A minibinder against cotton transcription factor bHLH121-like

The starting design is a 65-residue, three-helix minibinder that lies against helices of transcription factor bHLH121-like isoform X2 from Gossypium hirsutum. All structures and binding effects here are computed, and only experiments could confirm them.

Target sequence: MDHQWKPNDFSMPAAADLDPSNPEPRQRQEMEATDPIAARKVQKADREKLRRDKLNEQFVELGNTLDPDRPKNDKVTILVDTTQMLKDLTVEVNRLRAECSSLTEESRELTQEKNEL

Starting design: MSRSRRAKRRAKRILRRIKRILEEGGGNPEIQKFIRLIEILMEIVDDMDDDDDEVLEIIIEILSI

The predicted pose of the binder on its target:
């Protein structure tokens, strides 16, 4: 099909480019959009890399916050340790909150008794 | 609606609940550190994809126990 207009274009096969798993069964017979399809796949791969790079940075920050002296590298271990620590801390905060509320009420009652003297 | 998107919403809901509980602990620097950890963890959950569903389920299971 390379007859009168081949200098400009884009004869790239769309299906063999970026490691496609299973082809869509509908409309892949139109070949005129080879370059836009390749551009879209490159843009998709760039967005995926940015997402993974950001995710890795967030895991590094998480590990450094947990244990700055010996940060772990295993993402599952980091998540499990962080999540367990947050759960344990939440229980302790709820206990302390109840104690503080009780002490605050006692202080208010004592102040009122003093003012009546 | 994606299964991953539903799991992300569930995980973030639990994390926001924990964050509110910790914020009632006041300005304690240790508690502020853990509030920051929750914020980072919510960003990690937002950035996860369908391939990360196993990790999301681990987070949800730990937080639910």
């Amino acid at each position: 099909m390379d007859h009168q207009w081949k200098p400009n274009d884009f004869s790239m096969p769309a299906a063999a480019d970026l490691d496609p798993s299973n082809p869509e069964p509908r409309q892949r017979q139109e070949m005129e959009a080879t370059d836009p399809i390749a551009a879209r796949k490159v843009q998709k791969a760039d967005r995926e890399k940015l997402r993974r790079d950001k995710l890795n940075e967030q895991f590094v920050e998480l590990g450094n916050t947990l244990d700055p002296d010996r940060p772990k590298n295993d993402k599952v271990t980091i998540l499990v340790d962080t999540t367990q620590m947050l759960k344990d801390l939440t229980v302790e905060v709820n206990r302390l909150r109840a104690e503080c509320s009780s002490l605050t009420e006692e202080s208010r009652e004592l102040t009122q008794e003093k003012n009546e003297l | 609606m994606s299964r991953s998107r539903r799991a992300k919403r569930r995980a973030k809901r639990i994390l926001r609940r924990i964050k509110r509980i910790l914020e009632e602990g006041g300005g304690n620097p240790e508690i502020q550190k853990f509030i920051r950890l929750i914020e980072i963890l919510m960003e990690i959950v937002d950035d996860m994809d369908d391939d990360d569903d196993e990790v999301l389920e681990i987070i949800i299971e730990i937080l639910s126990i």

Binder helix 2 supplies much of the interface: F34, L37, I38, I40 and I44 cover a largely nonpolar target surface that includes L55, F59, L62, L86 and L89. Helix 1 meets target L89, V93 and R97, while helix 3 rests on target L79, V80 and T83. Binder D47 and D49 form salt bridges with target K54 and R51, respectively. Each design is made from the baseline, the best design so far, and compared with it.

1. L22F with I59M: good idea or bad idea for binding? Good idea; predicted binding improves greatly. In helix 1, F22 keeps leucine's contacts with target L89 and V93, while position 59 in helix 3 switches from target L79 to T83. Binder L41 also gains target T82. The aromatic ring may cover its nonpolar patch more fully, but neither replacement is tested alone. Both enter the baseline.

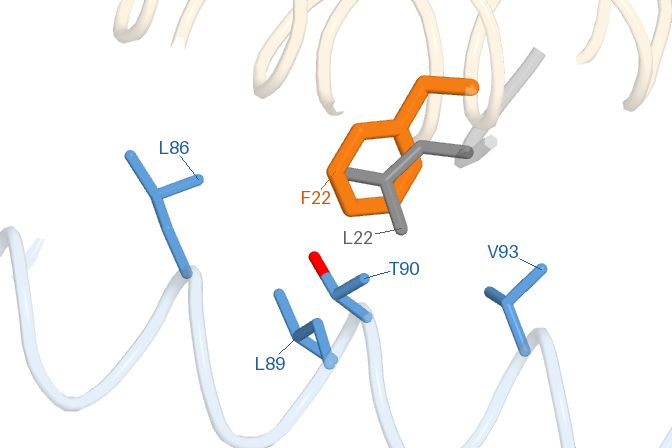
L22F beside target L86, L89, T90 and V93, with the old side chain gray, the new one orange and target residues blue. Only one of the repeated predictions is pictured each time, with dashes for its possible hydrogen bonds; a bond that most other predictions lack is treated as absent in the text.

2. Could I18T, D47E and D49N weaken the interaction with the target? Unlikely; they are predicted to strengthen it. At the end of helix 2, the longer E47 moves its salt bridge from target R51 to K54 and makes a backbone hydrogen bond with R51. Loop residue N49 lies against R51 and hydrogen-bonds to it, where the baseline's D49 has no steady contact. These gains may outweigh T18's fainter contact with target T90. All three replacements are carried forward.

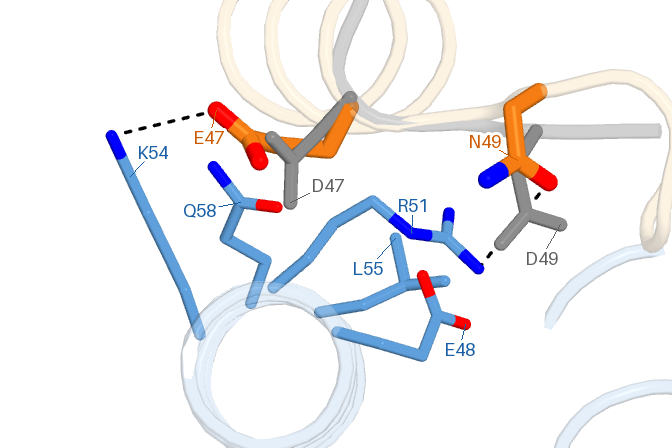
D47E and D49N near target E48, R51, K54 and L55, with the old binder laid onto the new pose.

3. Are F22H and E43M a help, a hindrance, or neither for binding? A hindrance, by prediction. H22 loses phenylalanine's hold on target L89 and V93, and the binder shifts position. M43 removes a negative charge near target E61 but only grazes Q58. The more polar histidine ring probably suits the nonpolar patch poorly, though the two effects are not separated. The baseline stays.

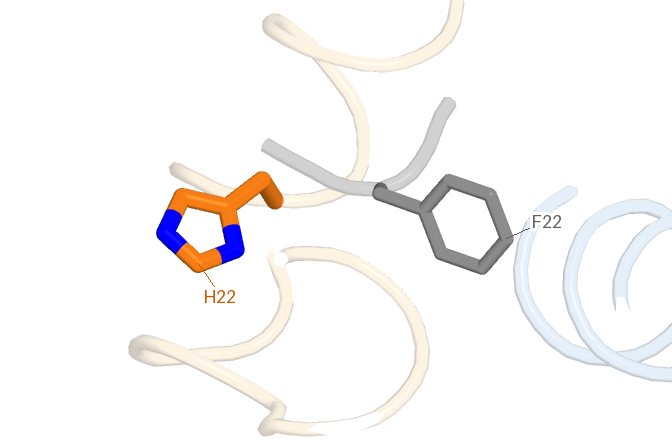
F22H, with the old binder laid onto the new pose.

4. L37W, I40N and I44Q: good idea or bad? Bad idea; predicted binding drops sharply, and the binder cannot be placed reliably on the target. In the baseline, these helix 2 residues cover a strip that includes target L55, F59, L62, T65 and L66. Tryptophan may be too bulky and the two amides too polar for it, but the blame cannot be divided. None is kept.

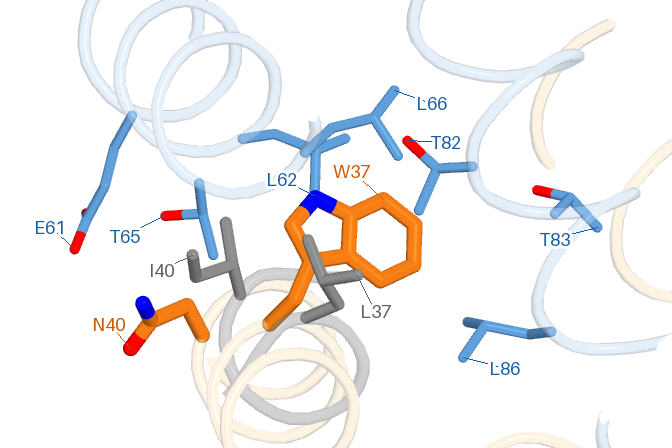
L37W and I40N near target E61, L62, T65, L66 and T82, with the variant laid onto the earlier design's pose.

5. Could K33T and F34I weaken the interaction? Unlikely; it is expected to stay similar. In helix 2, T33 gives up lysine's packing on target T65 and L66 and its hydrogen bond to the L66 backbone. I34 keeps target L89 but loses M85. Those lost contacts appear dispensable, and the baseline is unchanged.

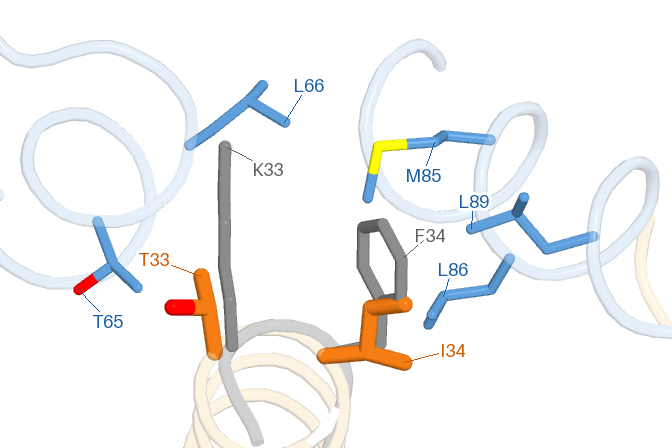
F34I and K33T beside target T65, L66, M85, L86 and L89.

6. What is the verdict on E43K with I44T: help, hindrance or neither? A hindrance to predicted binding. Binder I44 nestles among target L55, Q58, F59 and L62, whereas the smaller, more polar threonine holds only F59. K43 hardly reaches target Q58, and binder R36 loses its salt bridge to target E61. Thinner packing at 44 is a plausible cause. Both replacements are dropped.

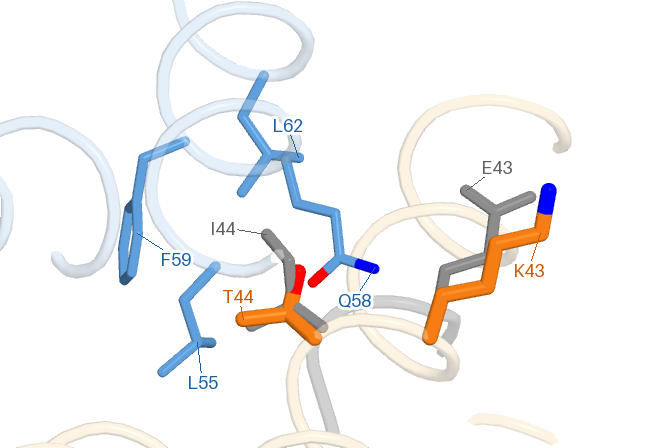
I44T and E43K beside target L55, Q58, F59 and L62.

7. I21V with V55T: good idea or bad idea? Neither, really; predicted binding holds steady. V21 in helix 1 still rests on target V93 despite being smaller. In helix 3, V55 only skims target V76 and L79, and T55 skims L79, so there seems little to lose. The baseline remains.

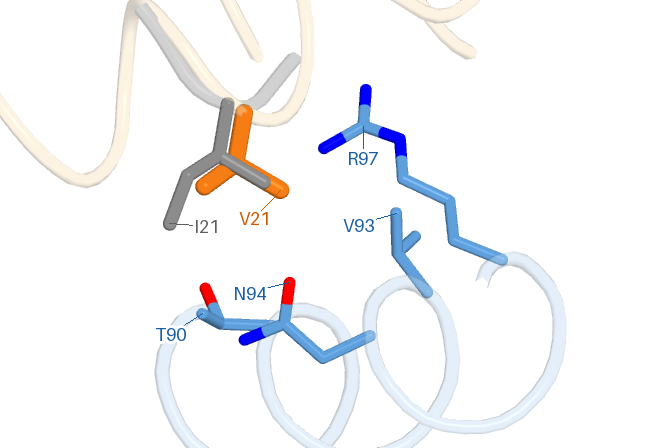
I21V beside target T90, V93, N94 and R97.

8. Could L37M and I38Q weaken the interaction? Yes, they are predicted to. M37 keeps target T65, L66 and T82 and adds L62, while Q38 still lies on target L86, so neither loses a partner. The cost may come from pressing a polar amide against that leucine, or from subtler changes in the fit of helix 2. Neither replacement is kept.

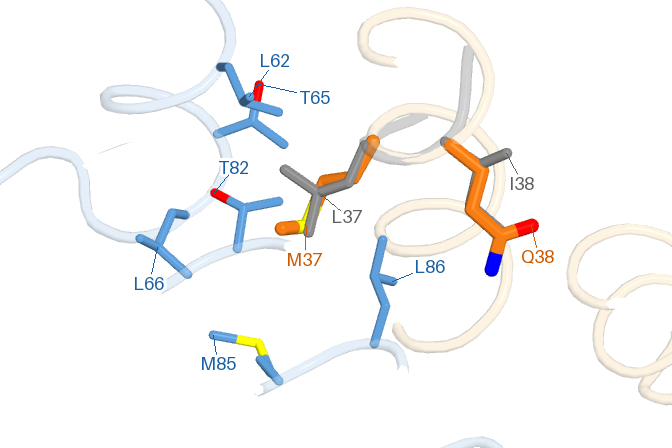
L37M and I38Q among target L62, T65, L66, T82, M85 and L86.

9. Do I21K and E47G help binding, hinder it, or neither? They hinder it, according to the prediction. K21 trades packing on target V93 for a backbone hydrogen bond with R97, bringing a positive side chain near that arginine. G47 keeps the backbone hydrogen bond with target R51 but loses both packing and a salt bridge with K54. Glycine may also loosen the helix. Either replacement could be responsible, and the baseline stands.

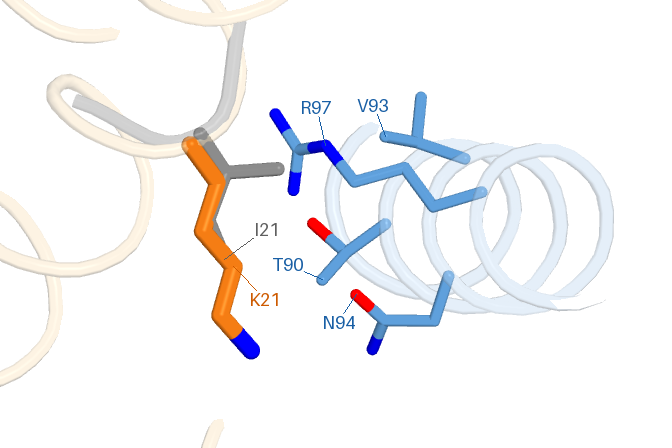
I21K beside target T90, V93, N94 and R97.

10. K33T, F34I and E47Y: good idea or bad for binding? Neither; modelled binding stays about level. T33 and I34 shed the same contacts as in design 5. Y47 loses the salt bridge to target K54 but lies against R51, K54 and L55, suggesting that broad packing can substitute for charge pairing here. The design is not carried forward.

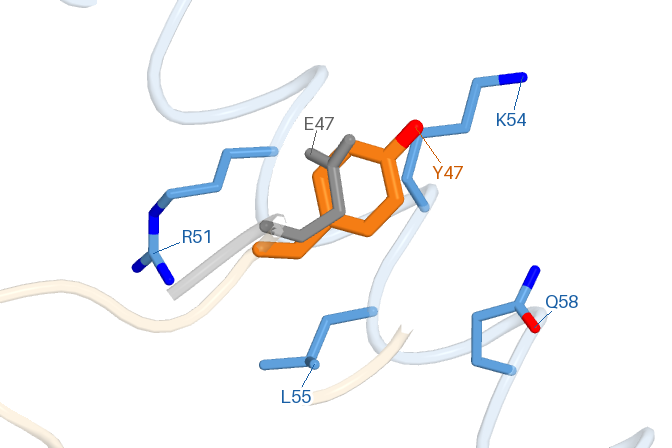
E47Y beside target R51, K54, L55 and Q58.

11. Might I44L and D52E weaken the interaction? Probably not; it is predicted to remain similar. L44 loses target L62 but retains L55, Q58 and F59, more than threonine manages in design 6. In the loop, E52 preserves the salt bridges to target R51 and R52 and adds packing on L55. Each replacement conserves its side chain's chemistry, which likely explains the tolerance. The baseline stays.

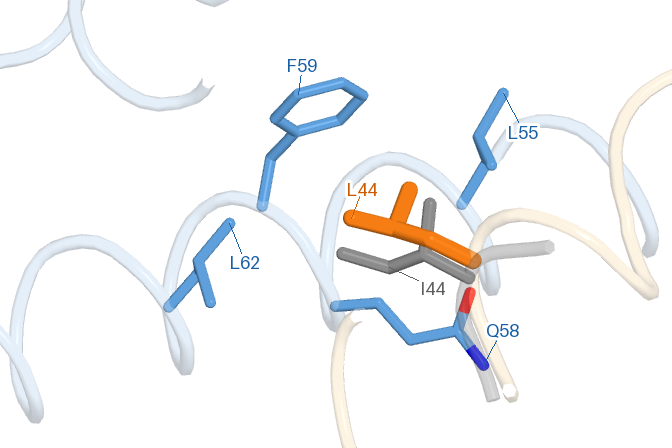
I44L beside target L55, Q58, F59 and L62.

12. How would you judge F34L with E43L: help, hindrance or neither? Neither, really, in the computed result. L34 keeps target L89 and exchanges M85 for L86, again suggesting that this position needs no aromatic ring. L43 removes the like charge near target E61 but only brushes Q58. Neither joins the baseline.

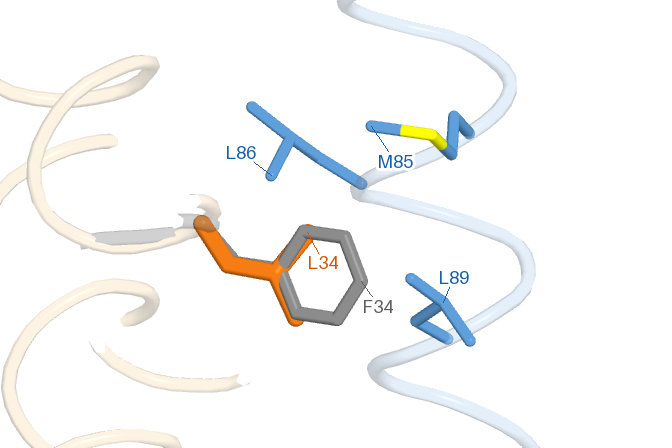
F34L beside target M85, L86 and L89.

13. D52R with I62T: good idea or bad idea? Bad idea; predicted binding falls. Reversing the charge at binder position 52 removes its salt bridges with target R51 and R52, leaving no steady contact. In helix 3, T62 keeps target T83 and gains K87 but loses V80 and Q84. Both charge repulsion and reduced nonpolar packing could contribute. The design is set aside.

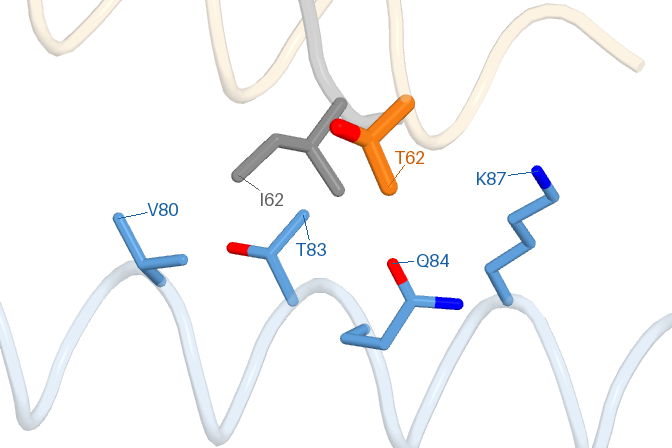
I62T beside target V80, T83, Q84 and K87.

14. Could I40R and I58F weaken the interaction? Yes, the prediction is weaker binding. R40 keeps target E61 and L62, adds a salt bridge to E61 and replaces packing on T65 with a hydrogen bond. However, binder R36 loses its own bridge to E61, so the design may simply swap one pair for another while placing a charge beside target L62. In helix 3, F58 settles on target V80, which isoleucine only grazes, but its separate effect is unknown. The baseline holds.

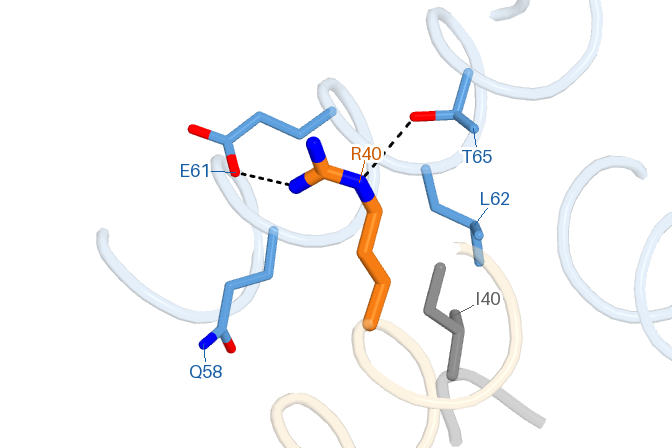
I40R beside target Q58, E61, L62 and T65.

15. Are I21E, E24P and M48F a help, a hindrance, or neither? Neither; expected binding changes little. P24 loses the salt bridge to target R97, while E21 leaves V93 and forms one in its place. Loop residue F48 reaches target L55, whereas methionine only brushes R51. Gains and losses may cancel, and the baseline is retained.

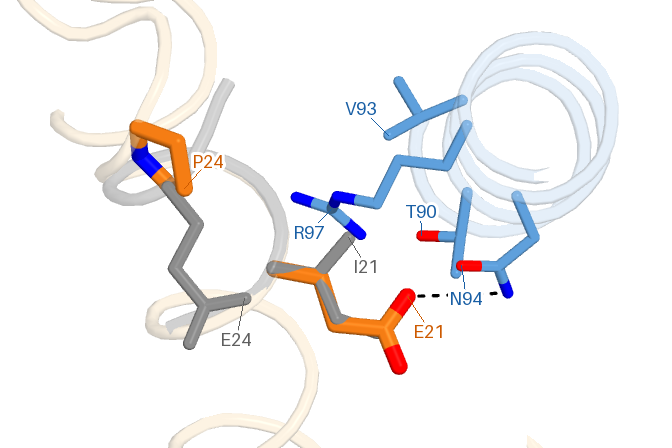
I21E and E24P beside target T90, V93, N94 and R97.

16. K33G with I40L: good idea or bad? Bad idea; computed binding drops. G33 loses target T65 and L66, and L40 keeps E61 and L62 but loses T65. Similar losses are tolerated in designs 5 and 12, so they do not fully explain the result. Binder L37 also loses target L66 and T82, hinting that glycine's flexibility or leucine's shape unsettles helix 2. Both replacements are dropped.

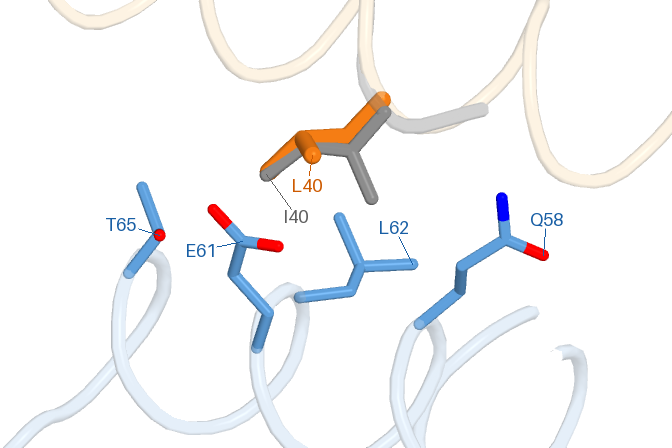
I40L beside target Q58, E61, L62 and T65.

17. Could V55P and I65A weaken the interaction? Unlikely; they are predicted to strengthen it. P55, like valine, only skims target L79, and terminal A65 just reaches K87, where isoleucine has no steady contact. Binder L63 gains a backbone hydrogen bond with target K87. The contacts explain little else, though proline may suit its place early in helix 3. Both replacements enter the baseline.

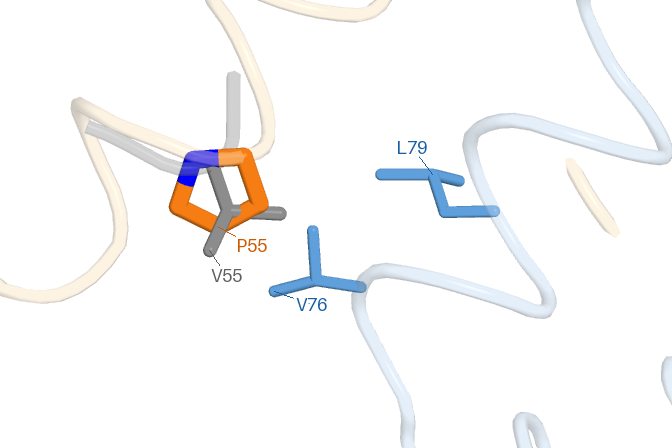
V55P beside target V76 and L79.

Design 17 is the best overall, with predicted binding far better than the start. It carries I18T, L22F, D47E, D49N, V55P, I59M and I65A.

Final design: MSRSRRAKRRAKRILRRTKRIFEEGGGNPEIQKFIRLIEILMEIVDEMNDDDDEPLEIMIEILSA

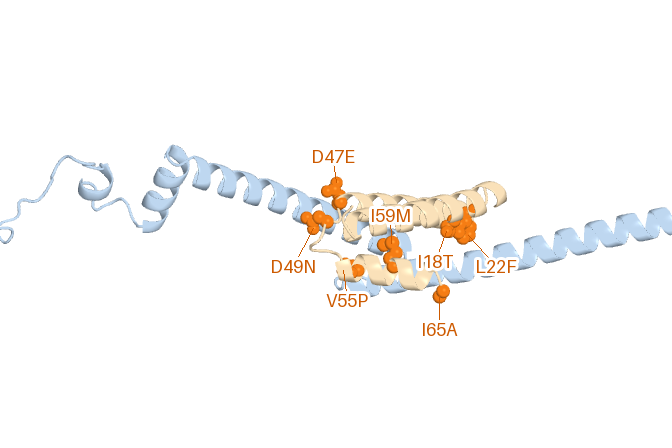
The final complex, with the target pale blue, the binder pale orange and side chains that differ from the start as orange spheres.

Because the replacements come in groups, preferences at single positions are inferences. The predictions favor a nonpolar face on binder helix 2, built from L37, I38, I40, L41 and I44, with leucine also tolerated at 44. They favor flanking it with phenylalanine at 22 against target L89 and isoleucine at 62 against target V80 and T83. Binder position 34 accepts phenylalanine, isoleucine or leucine.

Near the target's basic R51, R52 and K54, the predictions favor glutamate or tyrosine at binder position 47, asparagine at 49 and an acid at 52. An acid at 21 or 24 can pair with target R97. The features to avoid, judging by the designs predicted to bind less well, are polar or charged side chains at binder positions 22, 38, 40, 44 and 62, positive charges at 21 and 52, glycine in helix 2, and possibly great bulk at 37.